The binder covered a mostly helical surface of hemerythrin from Pseudomonadota, where nonpolar and aromatic side chains lay among charged and polar ones. All structures and binding effects described here were computed, and none was measured.

Target sequence: MAHLIWTDQMSTGIAEQDEQHKILIELINRLNDAIQERKDAEILGTVLTELSNYAVHHFGYEEALMDRHGYADTAVHKLEHQTFIEWMAGIKRKLAEEEAAVSAQVINFLRMWVTGHIMKTDRRMGQELSKIAPE

The starting binder, 65 residues long, met this surface with its first and third helices: DTELDRENKREFIPYARRFLRRISRRHPLYREAARLARRIRRMPPDETFPLQLAFLRVAFRYENQ

Predicted structure:
Amino acid sequence: MAHLIWTDQMSTGIAEQDEQHKILIELINRLNDAIQERKDAEILGTVLTELSNYAVHHFGYEEALMDRHGYADTAVHKLEHQTFIEWMAGIKRKLAEEEAAVSAQVINFLRMWVTGHIMKTDRRMGQELSKIAPE
Amino acid sequence: DTELDRENKREFIPYARRFLRRISRRHPLYREAARLARRIRRMPPDETFPLQLAFLRVAFRYENQ
């Protein structure tokens, strides 16, 4: 599958958030490459764990920023983060139990979720926070 | 609305199709997932993400039975 490429349409207006999104995209592309190269389950599990750990770190950044500024849609935004984390945990569990292979369907989900979350939810956050928190 | 929105919707379709092929049409969650997928297909690309999330929650419930 083709790499997911950062474009300026994905910018939230918050530079640190944009940089973290670029790192998420790189990690998704690394998982895609490992799948395309038919790496074994141990390697796929390592890349998947690195991606999920970075996602948790990134969501923590966003959630702290929203909590600090009293962002009105914090709860809905956190629910989207929770959905992603639960899905990732399920895939990691199935890989560890040898019940499923990491495949193109996982990459399709990651691309769909990340682009939708960034383009809609994170951009709305960036727009609203720029109105109330100049820093 | 944007090309990214259109790509996002286009990528959802095969994901949803694969999920629906894996579950029995008689399963209660099949009907819910299929209904969401049909609604998403009719929606403008820039409006689909909340329903995509609803679909993912149905899929998650099925996988954890």
């Amino acid at each position: 599958m083709a790499h997911l490429i950062w474009t300026d349409q994905m910018s939230t207006g918050i530079a640190e958030q944009d940089e973290q999104h670029k790192i998420l995209i790189e990690l998704i592309n690394r998982l895609n490459d490992a799948i395309q190269e038919r790496k074994d389950a141990e390697i796929l599990g390592t890349v998947l764990t690195e991606l999920s750990n970075y996602a948790v770190h990134h969501f923590g950044y966003e959630e702290a920023l929203m909590d600090r500024h009293g962002y009105a849609d914090t709860a809905v935004h956190k629910l989207e983060h929770q959905t992603f984390i639960e899905w990732m945990a399920g895939i990691k569990r199935k890989l560890a139990e040898e019940e499923a292979a990491v495949s193109a369907q996982v990459i399709n989900f990651l691309r769909m979720w990340v682009t939708g979350h960034i383009m809609k939810t994170d951009r709305r956050m960036g727009q609203e926070l720029s109105k109330i928190a100049p820093e | 609305d944007t090309e990214l929105d259109r790509e996002n919707k286009r990528e959802f379709i095969p994901y949803a199709r694969r999920f629906l092929r894996r579950i029995s049409r008689r399963h209660p969650l099949y009907r819910e997932a299929a209904r969401l997928a049909r609604r998403i297909r009719r929606m403008p690309p820039d409006e689909t993400f909340p329903l995509q999330l609803a679909f993912l929650r149905v899929a998650f419930r099925y996988e954890n039975q």

The first candidate changed the binder's Phe49, which rested against the target's Trp113, Gly116 and His117, to Asn. It came out behind in the prediction. No reliable binding arrangement emerged, perhaps because a small polar amide could not replace the ring's broad nonpolar face.

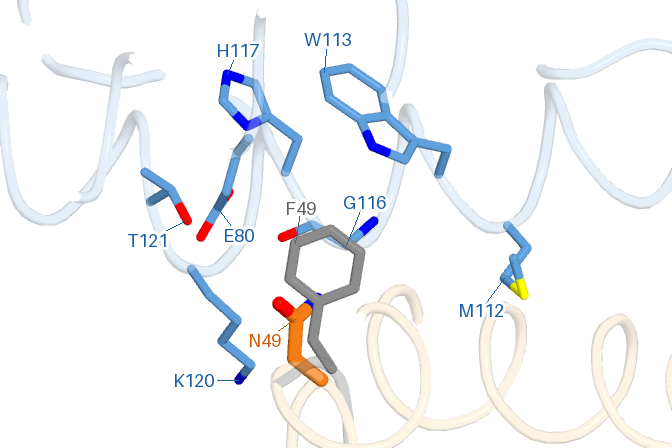
Phe49 to Asn, overlaid on the earlier pose near the target's Trp113, Gly116 and His117, with the old side chain gray, the new one orange and target residues blue. Only one of the repeated predictions is pictured each time, with dashes for its possible hydrogen bonds; only those that persist from model to model count as bonds in the text.

Glu11 to Ile replaced a binder residue that formed a salt bridge with the target's Arg111. The modelled interaction was essentially unchanged. Ile lay against Asn108 and Arg111, suggesting that packing could stand in for the charge pair.

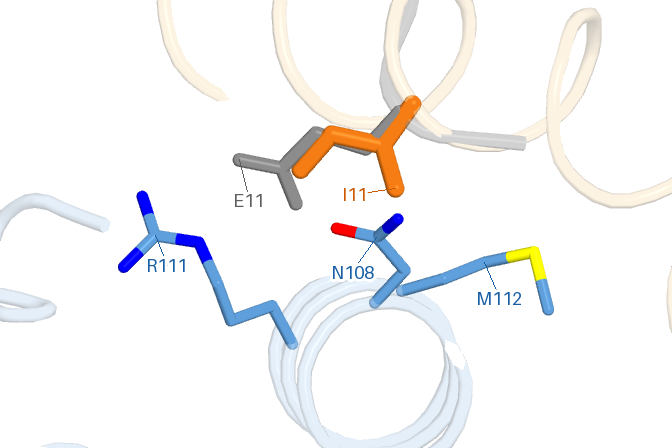
Glu11 to Ile, beside the target's Asn108 and Arg111.

The binder's Arg18, hydrogen-bonded to the target's Gln105, was next changed to Leu. The prediction stayed level. Leu still touched Gln105, so the hydrogen bond apparently contributed little.

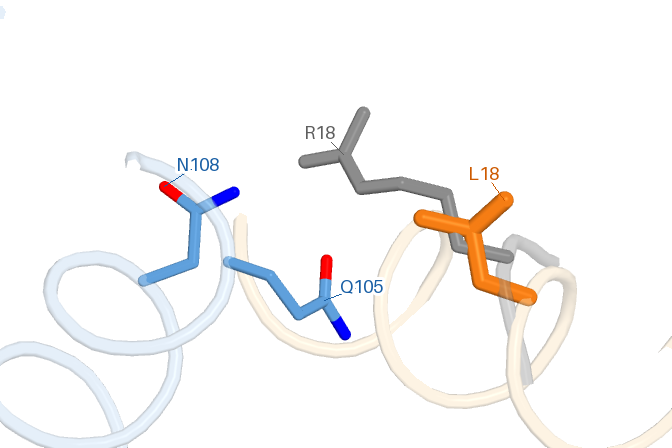
Arg18 to Leu, with the target's Gln105 and Asn108.

One candidate combined Leu4 to Ile with Arg18 to Gln. Leu4 had contacted the target's Met10 and Met119, and Arg18 its Gln105. The modelled interaction got stronger, and this became the current lead. Ile kept both methionines and added Thr115, while Gln stayed against Gln105. Elsewhere, the binder's Thr2 reached the target's Gln9, and its Asp46 made a backbone hydrogen bond with Lys120. Better seating may explain the gain, but neither substitution could be credited alone.

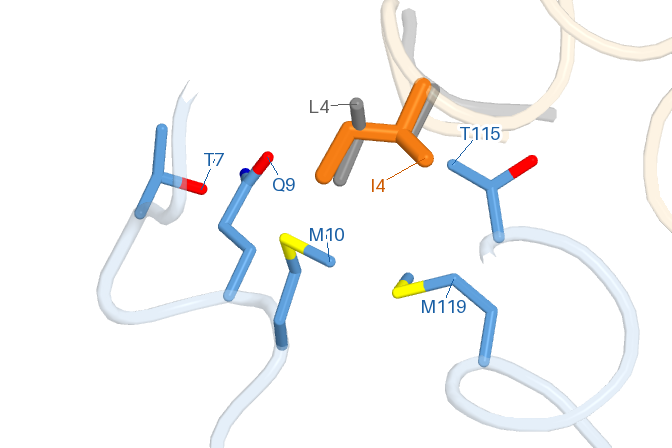
Leu4 to Ile, among the target's Met10, Thr115 and Met119.

Gln18 to Glu and Gln52 to Lys placed charges on binder residues touching the target's Gln105 and Met112, respectively. The pair came out behind the current lead in the prediction. Lys retained Met112, but Glu had no stable contact, and the binder's Tyr15 lost the target's Phe109. Either charge may have been costly without a partner.

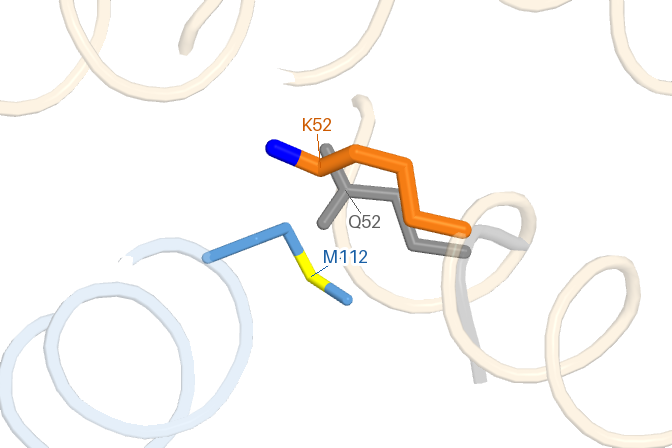
Gln52 to Lys, next to the target's Met112.

Leu56 to Ser was tried with Glu63 to Asp. Leu56 had sat against the target's Phe109 and Met112, and Glu63 had paired with its Lys94. The modelled interaction got much weaker. Ser kept only Phe109, Asp traded the salt bridge for hydrogen bonds, and the binder's Glu11 and Phe12 lost their contacts. Removing nonpolar bulk at 56 was a plausible cause, though it was not tested separately.

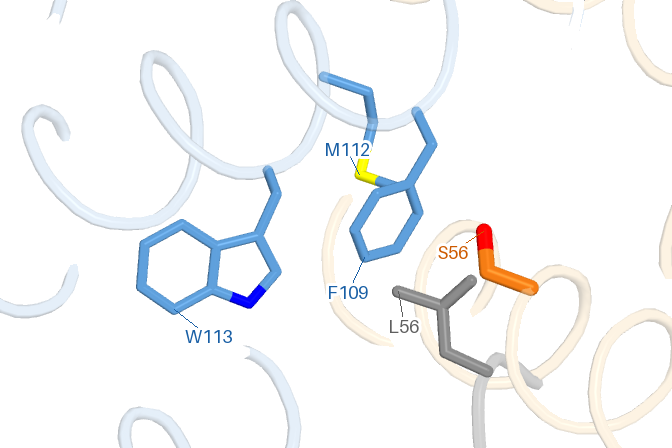
Leu56 to Ser, facing the target's Phe109 and Met112.

Glu11 to Ser and Gln18 to Leu altered the binder's partners for the target's Arg111 and Gln105. The candidate drew even with the current lead in the prediction. Ser touched Asn108 and Met112, and Leu touched Gln105. Both positions seemed permissive.

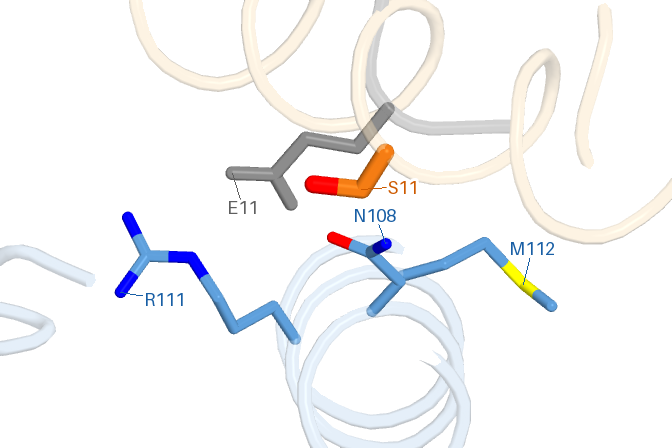
Glu11 to Ser, near the target's Asn108, Arg111 and Met112.

The binder's Ala59, which had no lasting contact with the target, became Glu. The modelled interaction hardly moved. Glu only grazed the target's Trp87, probably too lightly to matter.

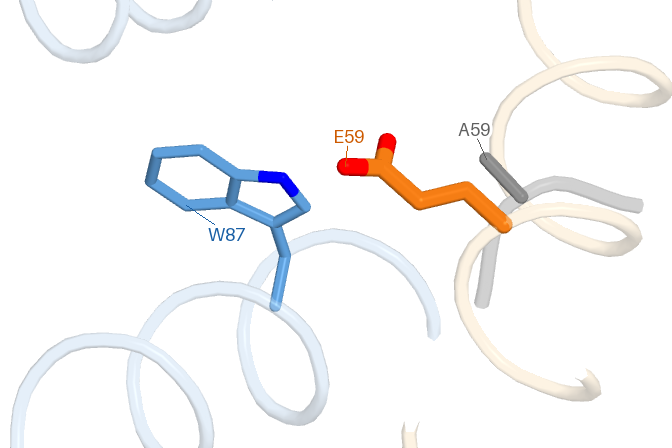
Ala59 to Glu, with the target's Trp87.

Leu56 to Ile came with Phe60 to Asn, the old residues having met the target's Phe109 and Met112, and its Glu86, respectively. This candidate came out far ahead in the prediction and became the current lead. Ile kept both partners and added Thr83. Asn hydrogen-bonded to the Thr83 backbone and lay against Glu86 and Trp87. The binder's Arg57 and Glu63 also gained contacts, with the target's Thr83 and Arg93, although some first-helix contacts lapsed. A branched nonpolar residue and a neutral amide probably suited this mixed surface, but their separate shares were unknown.

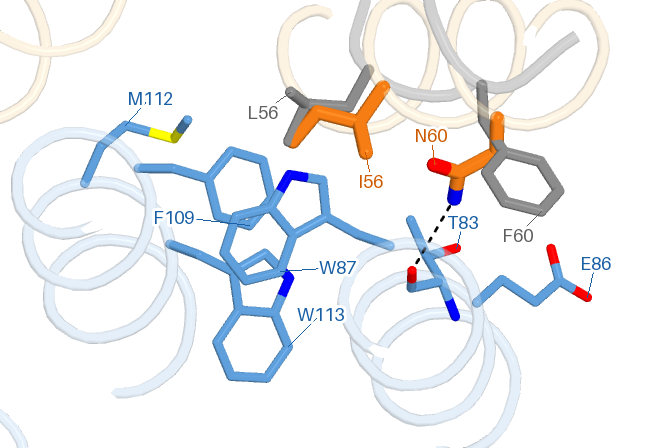
Leu56 to Ile and Phe60 to Asn, with the target's Thr83, Glu86, Trp87, Phe109 and Met112.

Leu53 to Met altered a binder residue that leaned on the target's Glu80. The modelled interaction got stronger, and Met53 was carried into the current lead. It reached Thr83 and Trp113 as well as Glu80, while the binder's Phe49 gained Glu80 and its Gln52 drew back from Met112. The longer, flexible side chain probably filled space that Leu could not.

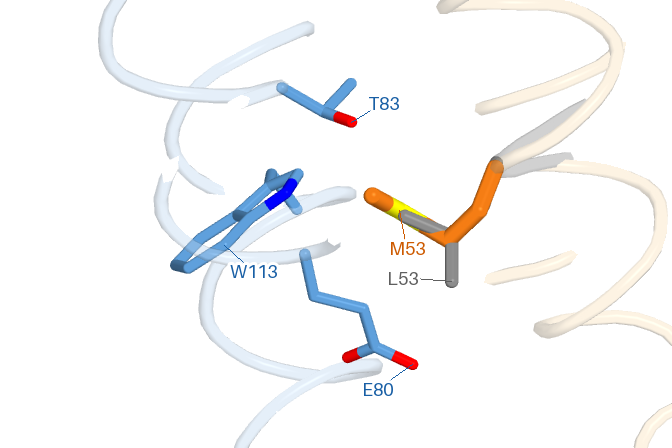
Leu53 to Met, among the target's Glu80, Thr83 and Trp113.

Glu11 to Asp shortened a binder residue that now had a backbone hydrogen bond with the target's Asn108 as well as the Arg111 salt bridge. The prediction showed no real difference. Asp kept the bridge and touched Asn108 and Met112, again suggesting tolerance here.

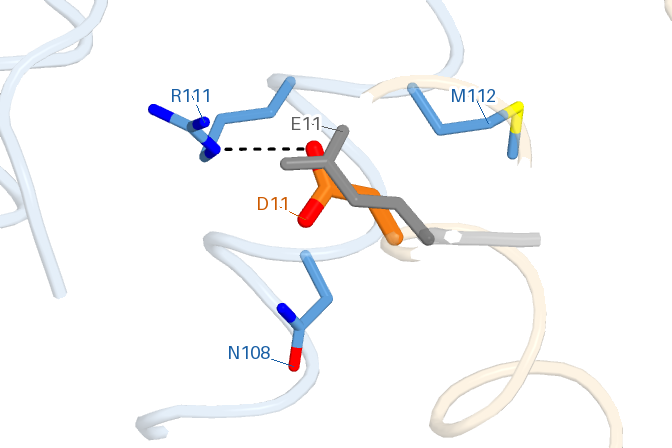
Glu11 to Asp, beside the target's Asn108, Arg111 and Met112.

Glu11 to Trp was paired with Arg57 to Val. Glu11 had engaged the target's Asn108 and Arg111, and Arg57 its Leu79 and Thr83. The candidate came out behind in the prediction. Trp spread over the target's Leu4, Asn108, Arg111, Met112 and Thr115, but Val scarcely reached Thr83, and the binder's Met53 lost Trp113. Losses along the third helix may have outweighed the ring's new contacts.

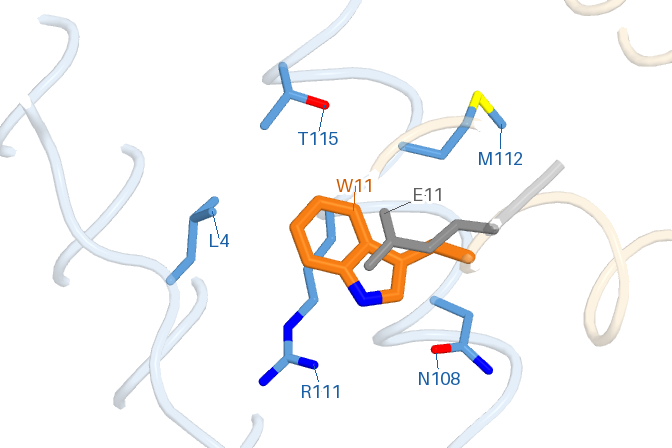
Glu11 to Trp, with the target's Leu4, Asn108, Arg111, Met112 and Thr115.

The binder's Asn60, bonded to the target's Thr83 backbone and touching Glu86 and Trp87, was changed to Asp. The modelled interaction got much weaker. Those contacts vanished, leaving a negative charge close to Glu86. Asp resembles Asn in shape but lacks its hydrogen-bond donor, so repulsion and the lost bond probably both contributed.

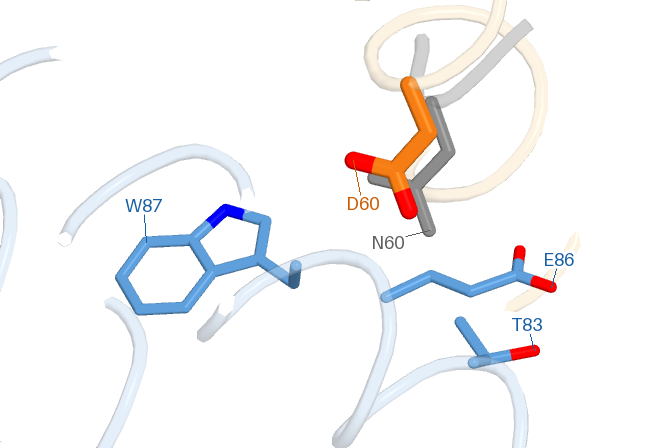
Asn60 to Asp, near the target's Thr83, Glu86 and Trp87.

Asn8 to Phe and Asn60 to Phe replaced binder amides that hydrogen-bonded to the target, the former to Thr115 and the Met112 backbone, the latter to the Thr83 backbone. In the prediction, the candidate came out far behind. It could not be placed with confidence. Neither ring could supply those bonds, and since earlier designs had accommodated Phe60, crowding at position 8 was a possible contributor.

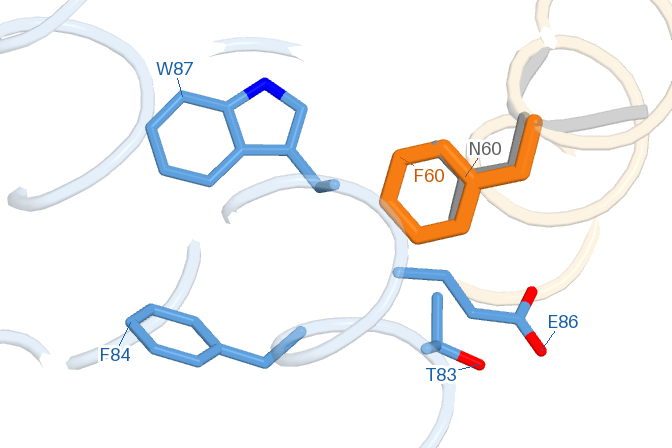
Asn60 to Phe, overlaid on the earlier pose by the target's Thr83, Phe84, Glu86 and Trp87.

Ile4 to Leu accompanied Glu63 to Asp. Ile4 had touched the target's Gln9 and Met119, and Glu63 had bonded to its Arg93 and Lys94. The modelled interaction held steady. Leu met Met10 and Met119, and Asp preserved both bonds. This suggested that Ile4 was not essential, and that the earlier decline with Ser56 and Asp63 owed more to the serine.

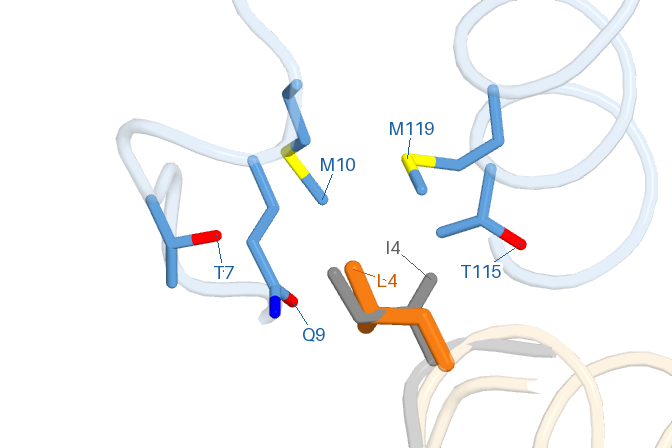
Ile4 to Leu, with the target's Gln9, Met10 and Met119.

Phe12 to Trp enlarged a binder ring resting on the target's Met112. The prediction came out about even. Trp found no further partner, so its extra area apparently went unused.

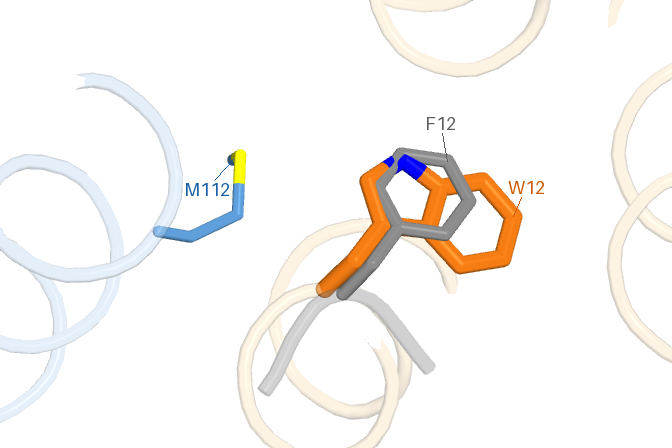
Phe12 to Trp, against the target's Met112.

Gln52 to Leu and Asn64 to Val replaced binder residues that brushed the target's Met112 and hydrogen-bonded to its Arg93, respectively. The modelled interaction got weaker. Leu settled on Met112, but Val made no persistent contact, and the binder's Glu11 lost Arg111. The added packing may not have repaid the missing polar contacts.

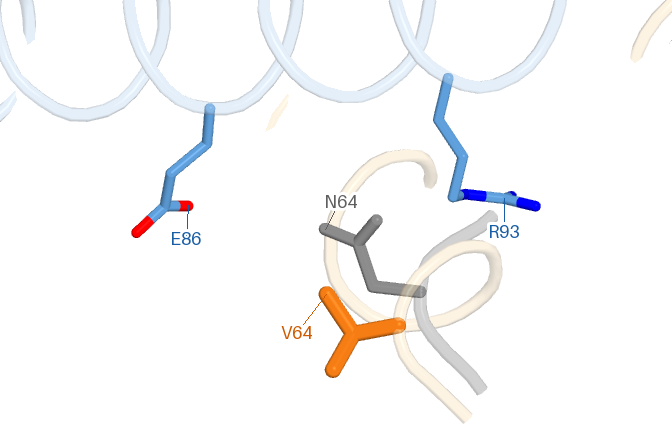
Asn64 to Val, near the target's Glu86 and Arg93.

Glu7 to Asp was combined with Ile56 to Pro. Glu7 had only skimmed the target's Arg111, whereas Ile56 fitted against its Thr83, Phe109 and Met112. The candidate came out far behind in the prediction. No dependable arrangement was found. Proline was the likelier cause, since it lacks a backbone NH and tends to distort helices.

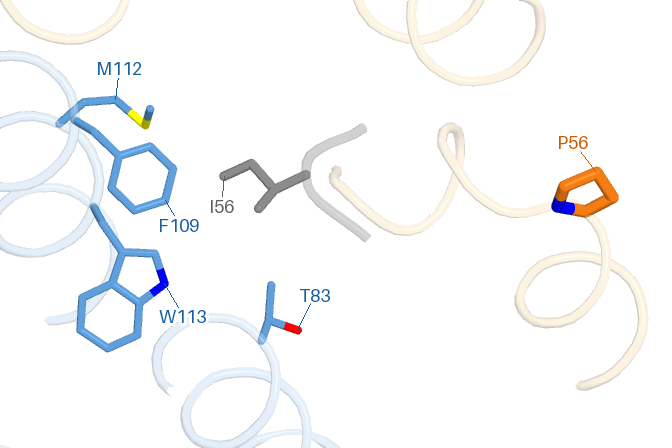
Ile56 to Pro, overlaid on the earlier pose by the target's Thr83, Phe109 and Met112.

The best design overall carried Ile4, Gln18, Met53, Ile56 and Asn60. It came out far ahead of the start in the prediction, with a confidently modelled interface.

Final sequence: DTEIDRENKREFIPYARQFLRRISRRHPLYREAARLARRIRRMPPDETFPLQMAFIRVANRYENQ

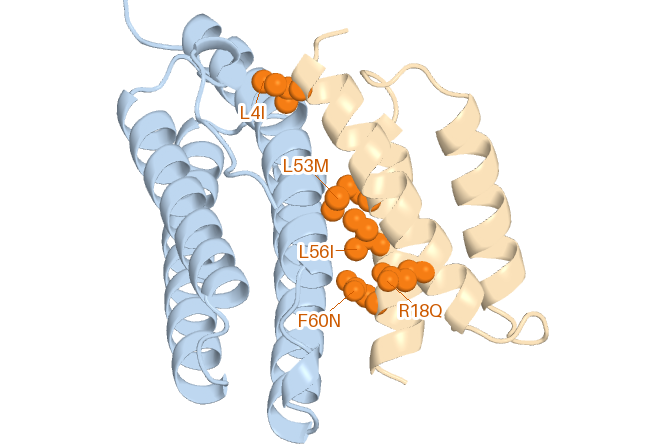
The final complex, with the target pale blue, the binder pale orange and side chains differing from the start as orange spheres.

The predictions favored an interface carried largely by the binder's third helix: an aromatic ring at 49 by the target's Gly116 and His117, a flexible nonpolar chain at 53 reaching its Trp113, and a branched nonpolar residue at 56 against its Phe109 and Met112. Binder position 60 was best served by a neutral amide bonding to the target's Thr83 backbone. The binder's Asn8, Arg57 and Asn64 seemed worth keeping, although each was changed only alongside another residue. Its positions 4, 11, 12, 18, 59 and 63 allowed some variation.

The predictions argued most directly against a negative charge at binder position 60, beside the target's Glu86, and a small polar residue at 49. From paired substitutions, they also cautioned against Ser or Pro at 56, a bulky ring at 8, and the combination of Glu18 with Lys52.